The target was an ANTAR domain-containing protein from Streptomyces: MTQHGHERPDGATGSDEEVAEEVAELKEEVAQLQQAVQSHAIVDQAIGLLVGLGQITPAEAWDALREVSMNTNTKLREVAETLIDWGCSGVLPGDIRAELEHRLMQQRRNSQCADVEPPTG

The starting binder was an antibody Fv, its heavy (HC) and light (LC) chains each numbered sequentially: VH: QVHLVQSGAEVKKPGASVKVSCKASGYTFTDYYIHWVRQAPGQRLEWMGWINPEKGNKRYSQKFQDRVTITRDTSASTAYMELSSLRSEDTAVYYCALNEDNPRNYYLKIWGQGTMVTVSS VL: DIVMTQSPDSLAVSLGERATINCKSSQNLLSLLFSKNPLAWYQQKPGQPPKLLFYWASTRASGVPDRFSGSGSGTDFTLTISSLQAEDVAVYYCHQNYGLSNTFGGGTKVEIK

Structure prediction before any mutation:
């Protein structure tokens, strides 16, 4: 349940009170949209990390994140945050590590078979 | 300082179940995964599964997944391994183990003393 | 599942001589996440739990004598005891924990010749 109007304006006229109330509602909406954008950015950053580590496509990285989330019963954003934090701290929970390591190997094997070109000289 | 103490030896008949306990001390119980590994007389070590004591999620070896149940009681700092439908081939020493220095769940530094389970008619 | 094959099954070595134990995996163990091999070596004496000797194939665990060394990458790994001592008589196991897989080698029994 969403709450609006954390602070009630004190005023004499309805016009001033209506504007203050509308501003408060818009600020709350902006905050909610900003949080949604940040959540997508976190997941996109984790996808980019996996693309680099696994040499896989972004769609494959997305599938890996989703599978890790499902098989570890961990929210997708939380998995993504954990991977980003791992890049900084070097710590990765064992269940996420095990699932991710398995999924990346499985997907790289498939991608390698499909996309390998002979090296030139 | 980190210590794993297992329950005592058990003698069981075929078709019964056994439940081995592993009490941990000297660290925060939920910080590290607990693995179960068994060894039949004169044979190799066999990994049975692990549990994340914090979340309660677990993974089982494919060989044992139909008969093994790994659980924990966080208030007692104790993990349990139950093996059902026992056969003579299940006669083995059962170990719990963990690595206090590495939350990545890769290798096993601290081992319990082992619990001999004998299955005979 | 990843099969770990140890050789030889048993090894008799004179005191002070070199003992070499090999472990081969059915697939490449180099982790894409860490650029290291999740391969460990354990020593087990009769009636005792295994004792960790090496992890990441070549990283020495605390308290392991300098005469032990671990090496290898990918599919082929080696545990070497440069000068065998009487207390080194044991069974040695390799262990991999790549992804969702956990398997031990069949063991190598080291004895004094």
């Amino acid at each position: 349940m969403t709450q609006h109007g954390h602070e009630r304006p004190d005023g004499a006229t309805g016009s001033d009170e209506e504007v203050a109330e509308e501003v408060a509602e818009l600020k709350e909406e902006v905050a909610q949209l900003q949080q949604a954008v940040q959540s997508h950015a976190i997941v996109d950053q984790a996808i980019g990390l996996l693309v680099g580590l696994g040499q896989i496509t972004p769609a494959e990285a997305w599938d890996a994140l989703r599978e890790v989330s499902m098989n570890t019963n961990t929210k997708l954003r939380e998995v993504a945050e954990t991977l980003i934090d791992w890049g900084c701290s070097g710590v990765l929970p064992g269940d996420i590590r095990a699932e991710l390591e398995h999924r990346l190997m499985q997907q790289r094997r498939n991608s390698q078979c499909a996309d390998v070109e002979p090296p030139t000289g | 300082q980190v210590h794993l103490v297992q329950s005592g030896a058990e003698v069981k008949k075929p078709g019964a179940s056994v439940k081995v306990s592993c009490k941990a001390s000297g660290y925060t119980f939920t910080d590290y995964y607990i693995h179960w590994v068994r060894q039949a007389p004169g044979q190799r070590l066999e990994w049975m599964g692990w549990i994340n004591p914090e979340k309660g999620n677990k993974r089982y070896s494919q060989k044992f997944q139909d008969r093994v149940t790994i659980t924990r009681d966080t208030s007692a700092s104790t993990a349990y391994m139950e093996l059902s439908s026992l056969r003579s081939e299940d006669t083995a020493v059962y170990y719990c183990a963990l690595n206090e220095d590495n939350p990545r769940n890769y290798y096993l530094k601290i081992w319990g003393q082992g619990t001999m389970v004998t299955v005979s008619s | 599942d990843i099969v770990m094959t140890q050789s030889p099954d048993s090894l008799a070595v004179s005191l002070g001589e070199r003992a070499t134990i090999n472990c081969k995996s059915s697939q490449n163990l180099l982790s894409l996440l860490f650029s290291k091999n999740p391969l460990a070596w354990y020593q087990q004496k009769p009636g005792q739990p295994p004792k960790l000797l090496f992890y990441w194939a070549s990283t020495r665990a605390s308290g392991v004598p300098d005469r032990f060394s671990g090496s290898g990458s990918g599919t082929d790994f080696t545990l070497t005891i440069s000068s065998l001592q009487a207390e080194d008589v044991a069974v040695y196991y390799c262990h991999q924990n790549y992804g969702l897989s956990n398997t031990f080698g069949g063991g190598t029994k080291v004895e004094i010749k």

All structures and binding effects described here were computed rather than measured.

The first variant, LC N97D/G99Q, was read as a probable large loss in affinity. In the starting design, these CDR-L3 residues made backbone hydrogen bonds to target R97 and E101, respectively. The variant could not be placed reliably on the target. Since backbone groups survive substitution, the new side chains may have disturbed the loop's shape.

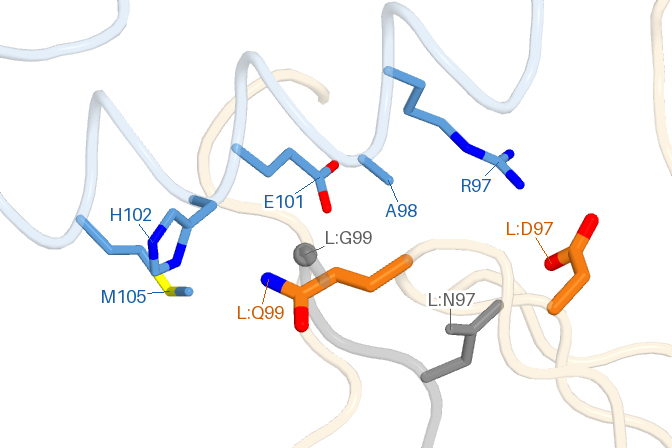
LC N97D/G99Q near target R97 and E101, with old side chains in gray, new ones in orange and target residues in blue. The close-ups each come from a single predicted structure, whose polar contacts are dashed; only those that persist from model to model count as bonds in the text.

With LC S31K/L33K, predicted binding became much worse. In CDR-L1, LC S31 had hydrogen-bonded to target E101, while LC L33 lay against target W86, L100, E101 and L104. No dependable pose emerged, but a charged lysine plausibly suited that largely hydrophobic patch poorly.

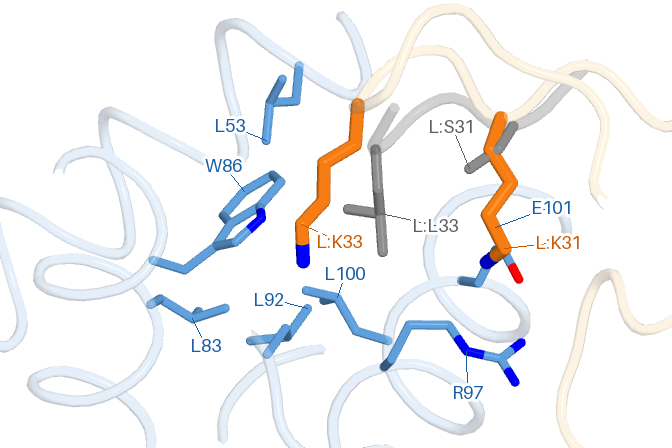
LC S31K/L33K laid onto the earlier design's pose, near target W86, L100 and E101.

The HC Y107A/LC Y98L variant was predicted to bind far more tightly than the starting design and became the current lead. LC Y98 had rested on target E101 and M105; the leucine kept the M105 contact and added a backbone hydrogen bond to target R97. HC position 107 made no steady contact with either side chain, yet its CDR-H3 neighbors found new partners: HC P103 met target V91 and L92, and HC Y106 moved its hydrogen bond from target E101 to the L92 backbone. Removing bulky rings may have let the loops settle, although neither substitution could be credited alone.

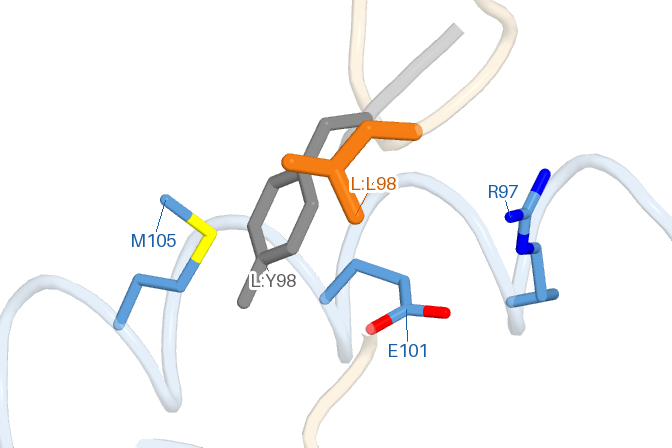
LC Y98L beside target R97, E101 and M105.

HC P103W/LC F34R was computed to disfavor complex formation strongly. The tryptophan retained proline's contacts with target V91 and L92 but lost P93. LC F34 had packed against target W86 and R97, whereas arginine only grazed W86 and G90. Exchanging an aromatic ring for a positive charge near target R97 was a plausible cause.

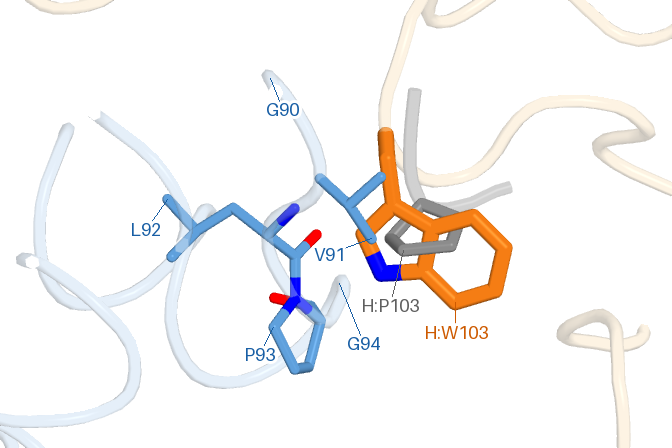
HC P103W beside target V91, L92 and P93.

For HC P103S/LC L98R, the prediction was a large loss in affinity. Serine only brushed the target V91–P93 stretch that proline had covered. The arginine still reached target M105 but lacked leucine's backbone hydrogen bond to target R97. Either change could have contributed.

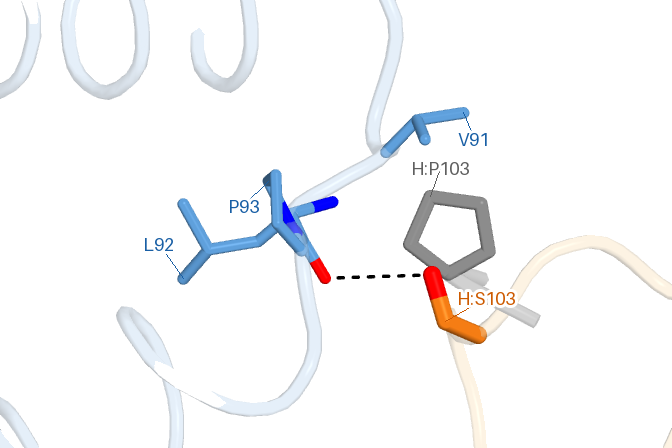
HC P103S alongside target V91, L92 and P93.

In the case of LC N97S/L98I, modelled binding worsened. In the current lead, LC N97 hydrogen-bonded to target R97 through both backbone and side chain, but the shorter serine scarcely reached it. Isoleucine preserved leucine's contacts, which pointed to the serine as the likelier cause. HC Y106 also lost its bond to the target L92 backbone.

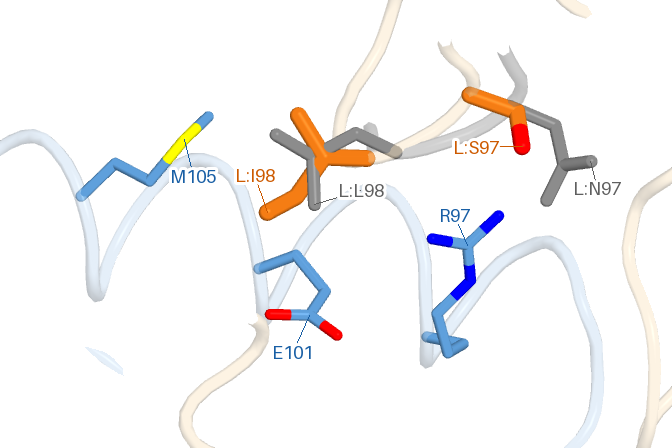
LC N97S/L98I with target R97, E101 and M105.

The LC S31N/L32Y variant was expected to bind far less tightly than the current lead. LC S31 had bonded to target E101, and LC L32 had lain along target L104, M105 and R108. Both replacements were larger and may have crowded this helix, but the modelled complex was too uncertain to tell.

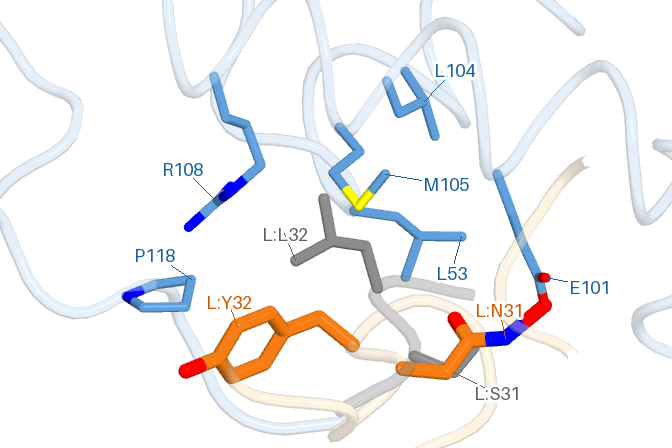
LC S31N/L32Y near target E101, L104, M105 and R108.

HC R104S/Y106K likely disfavored complex formation, according to the model. The serine traded arginine's contact with target V91 for hydrogen bonds to target L92 and R97. Lysine stayed against target R97 but gave up tyrosine's packing on G94 and its bond to the L92 backbone. The serine's new bonds apparently did not make up for a lost ring and a positive charge beside target R97.

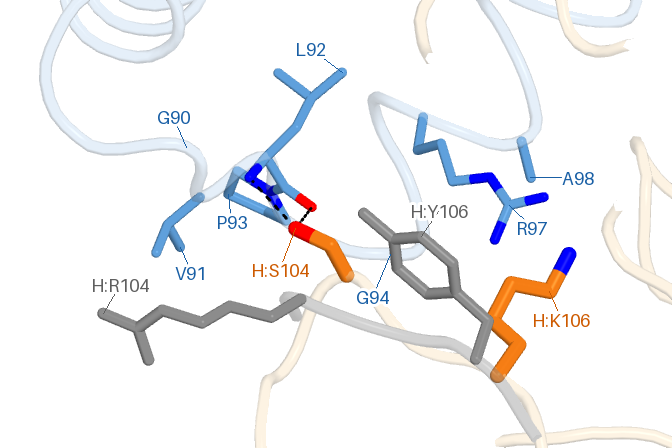
HC R104S/Y106K near target V91, L92, G94 and R97, with the old binder laid onto the new pose.

HC D101K/P103S gave a predicted gain in affinity and became the current lead. HC D101 had made no steady contact, whereas lysine lightly touched target L92, P93 and G94; serine again made lighter contact than proline. Elsewhere, HC Y33 reached target P93, and HC N52 and HC K55 gained hydrogen bonds to target D95 and N73, respectively. The charge reversal may have suited the neighborhood of the acidic target D95. Because HC P103S was tolerated here, LC L98R looked the likelier source of the earlier loss.

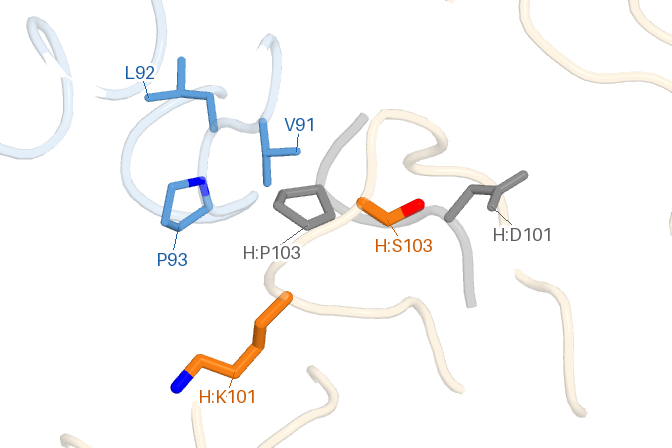
HC D101K/P103S beside target V91, L92 and P93.

With HC G56W/LC L100S, computed binding declined. Tryptophan, like glycine, only skimmed target N73, so its bulk bought no real packing. LC L100 had spanned target A98, E99 and H102, but serine kept only H102, suggesting that this helix face preferred a larger nonpolar side chain.

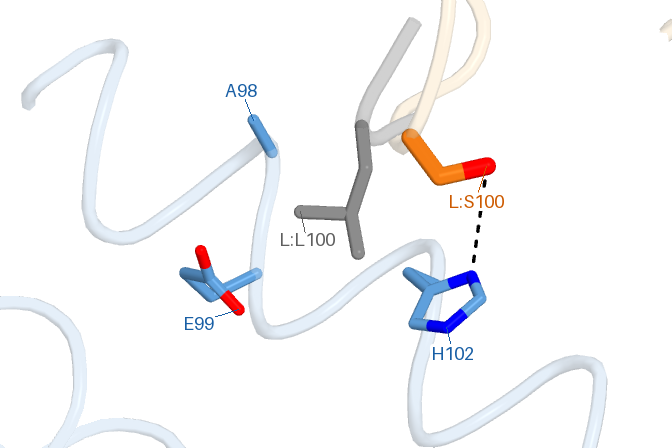
LC L100S with target A98, E99 and H102.

The LC L33E/L100I variant was predicted to bind much less tightly than the current lead. Isoleucine kept the contacts of LC L100. LC L33, however, had nestled against target W86, R97, L100 and E101, and glutamate made only glancing contact with W86 and G90. As with lysine earlier, a charge seemed ill suited to this patch.

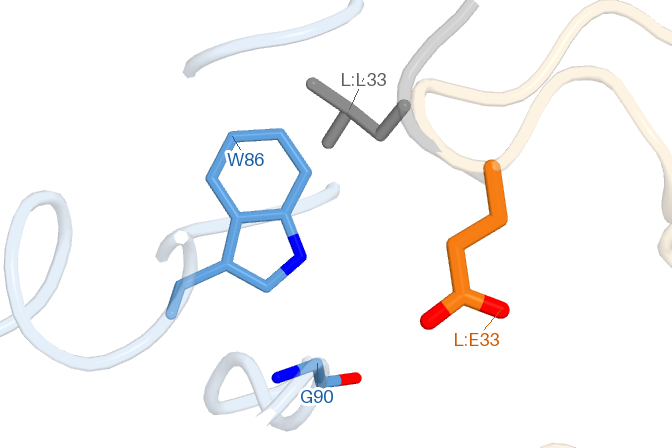
LC L33E near target W86 and G90, with the old binder laid onto the new pose.

HC W50F/N99Q was computed to favor complex formation and became the current lead. Phenylalanine packed against target D95 as tryptophan had, and glutamine just reached target G94, where asparagine had made no steady contact. HC Y33 lost its contact with target P93. These small differences did not explain the gain.

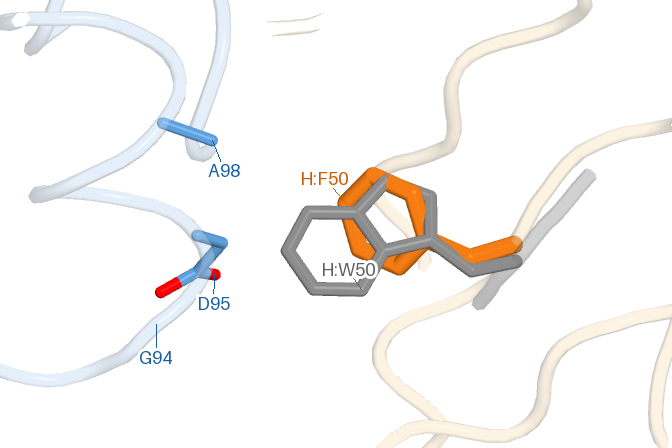
HC W50F beside target G94, D95 and A98.

The prediction for HC N57P/Y106F was a large loss in affinity. Proline stayed against target T72 but could not supply asparagine's hydrogen bond to target D95. Phenylalanine, lacking the hydroxyl, lost the bond to the target L92 backbone and kept only a faint contact with R97. Both substitutions removed a hydrogen bond donor, which probably mattered, though their effects were not separated.

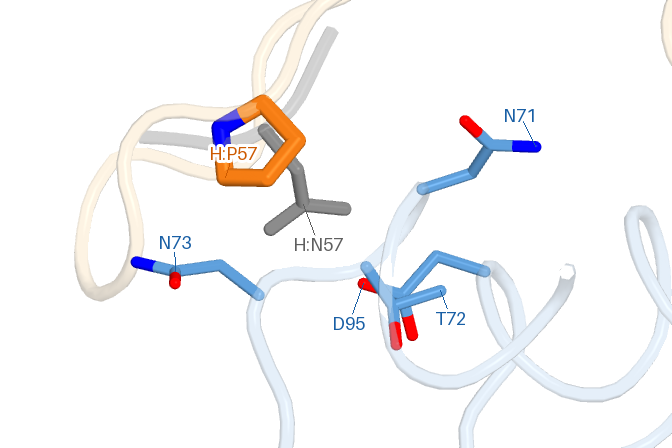
HC N57P near target T72, N73 and D95.

When it came to HC S103G/LC S31D, predicted binding fell sharply. Glycine lost serine's light contacts with target V91 and L92, and aspartate lost the hydrogen bond to target E101, which probably repelled it. The binder shifted on the target, and LC L33 and LC F34 came away from target E101 and R97, respectively.

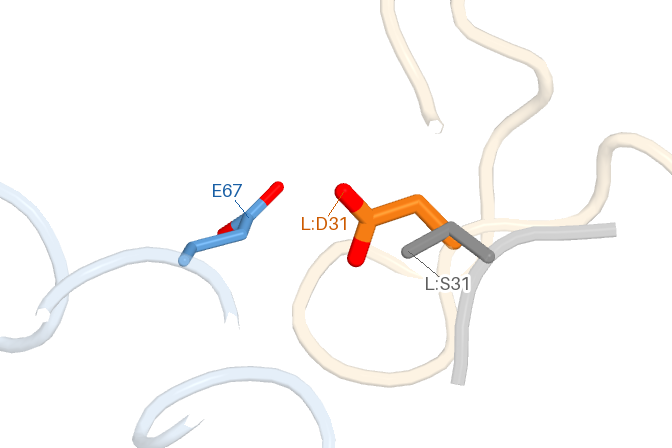
LC S31D and target E67, with the old binder laid onto the new pose.

The best design overall carried HC W50F/N99Q/D101K/P103S/Y107A and LC Y98L. It had a confidently modelled interface and was predicted to bind far better than the starting design.

Its sequence was: VH: QVHLVQSGAEVKKPGASVKVSCKASGYTFTDYYIHWVRQAPGQRLEWMGFINPEKGNKRYSQKFQDRVTITRDTSASTAYMELSSLRSEDTAVYYCALQEKNSRNYALKIWGQGTMVTVSS VL: DIVMTQSPDSLAVSLGERATINCKSSQNLLSLLFSKNPLAWYQQKPGQPPKLLFYWASTRASGVPDRFSGSGSGTDFTLTISSLQAEDVAVYYCHQNLGLSNTFGGGTKVEIK

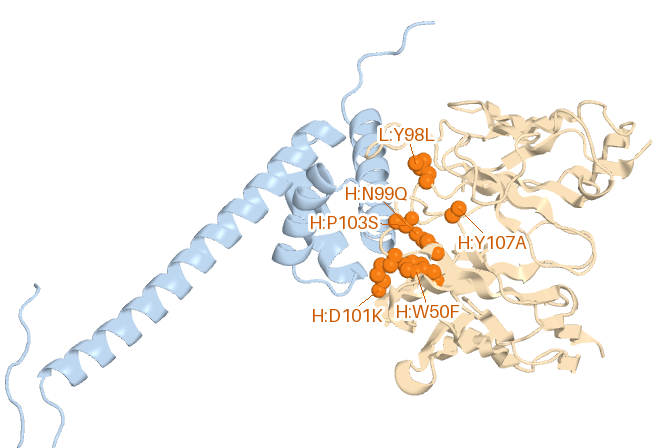
The whole final complex, with the target in pale blue, the binder in pale orange and side chains that differ from the start as orange spheres.

Against this target, the predictions favored a light chain that covered the helical surface with nonpolar side chains: leucine at LC 33 and phenylalanine at LC 34 against target W86 and R97, leucine at LC 98 against target M105, and a sizeable aliphatic residue at LC 100 across target A98, E99 and H102. Neutral hydrogen-bonding partners completed this face, with LC S31 meeting target E101 and LC N97 meeting target R97.

In the heavy chain, the favored design surrounded target D95 with donors at HC Y33, N52 and N57 and an aromatic ring at HC 50. HC K55 and R59 formed salt bridges with target E78 and E99, and HC Y106 held the target L92 backbone. Gains came from paired substitutions that each included a CDR-H3 position with no steady target contact. Although no substitution was tested alone, the predictions argued against charges at LC 31, 33, 34, 97 and 98, added bulk at LC 31 and 32, and removal of the hydrogen-bonding groups of HC N57, HC Y106 and LC N97.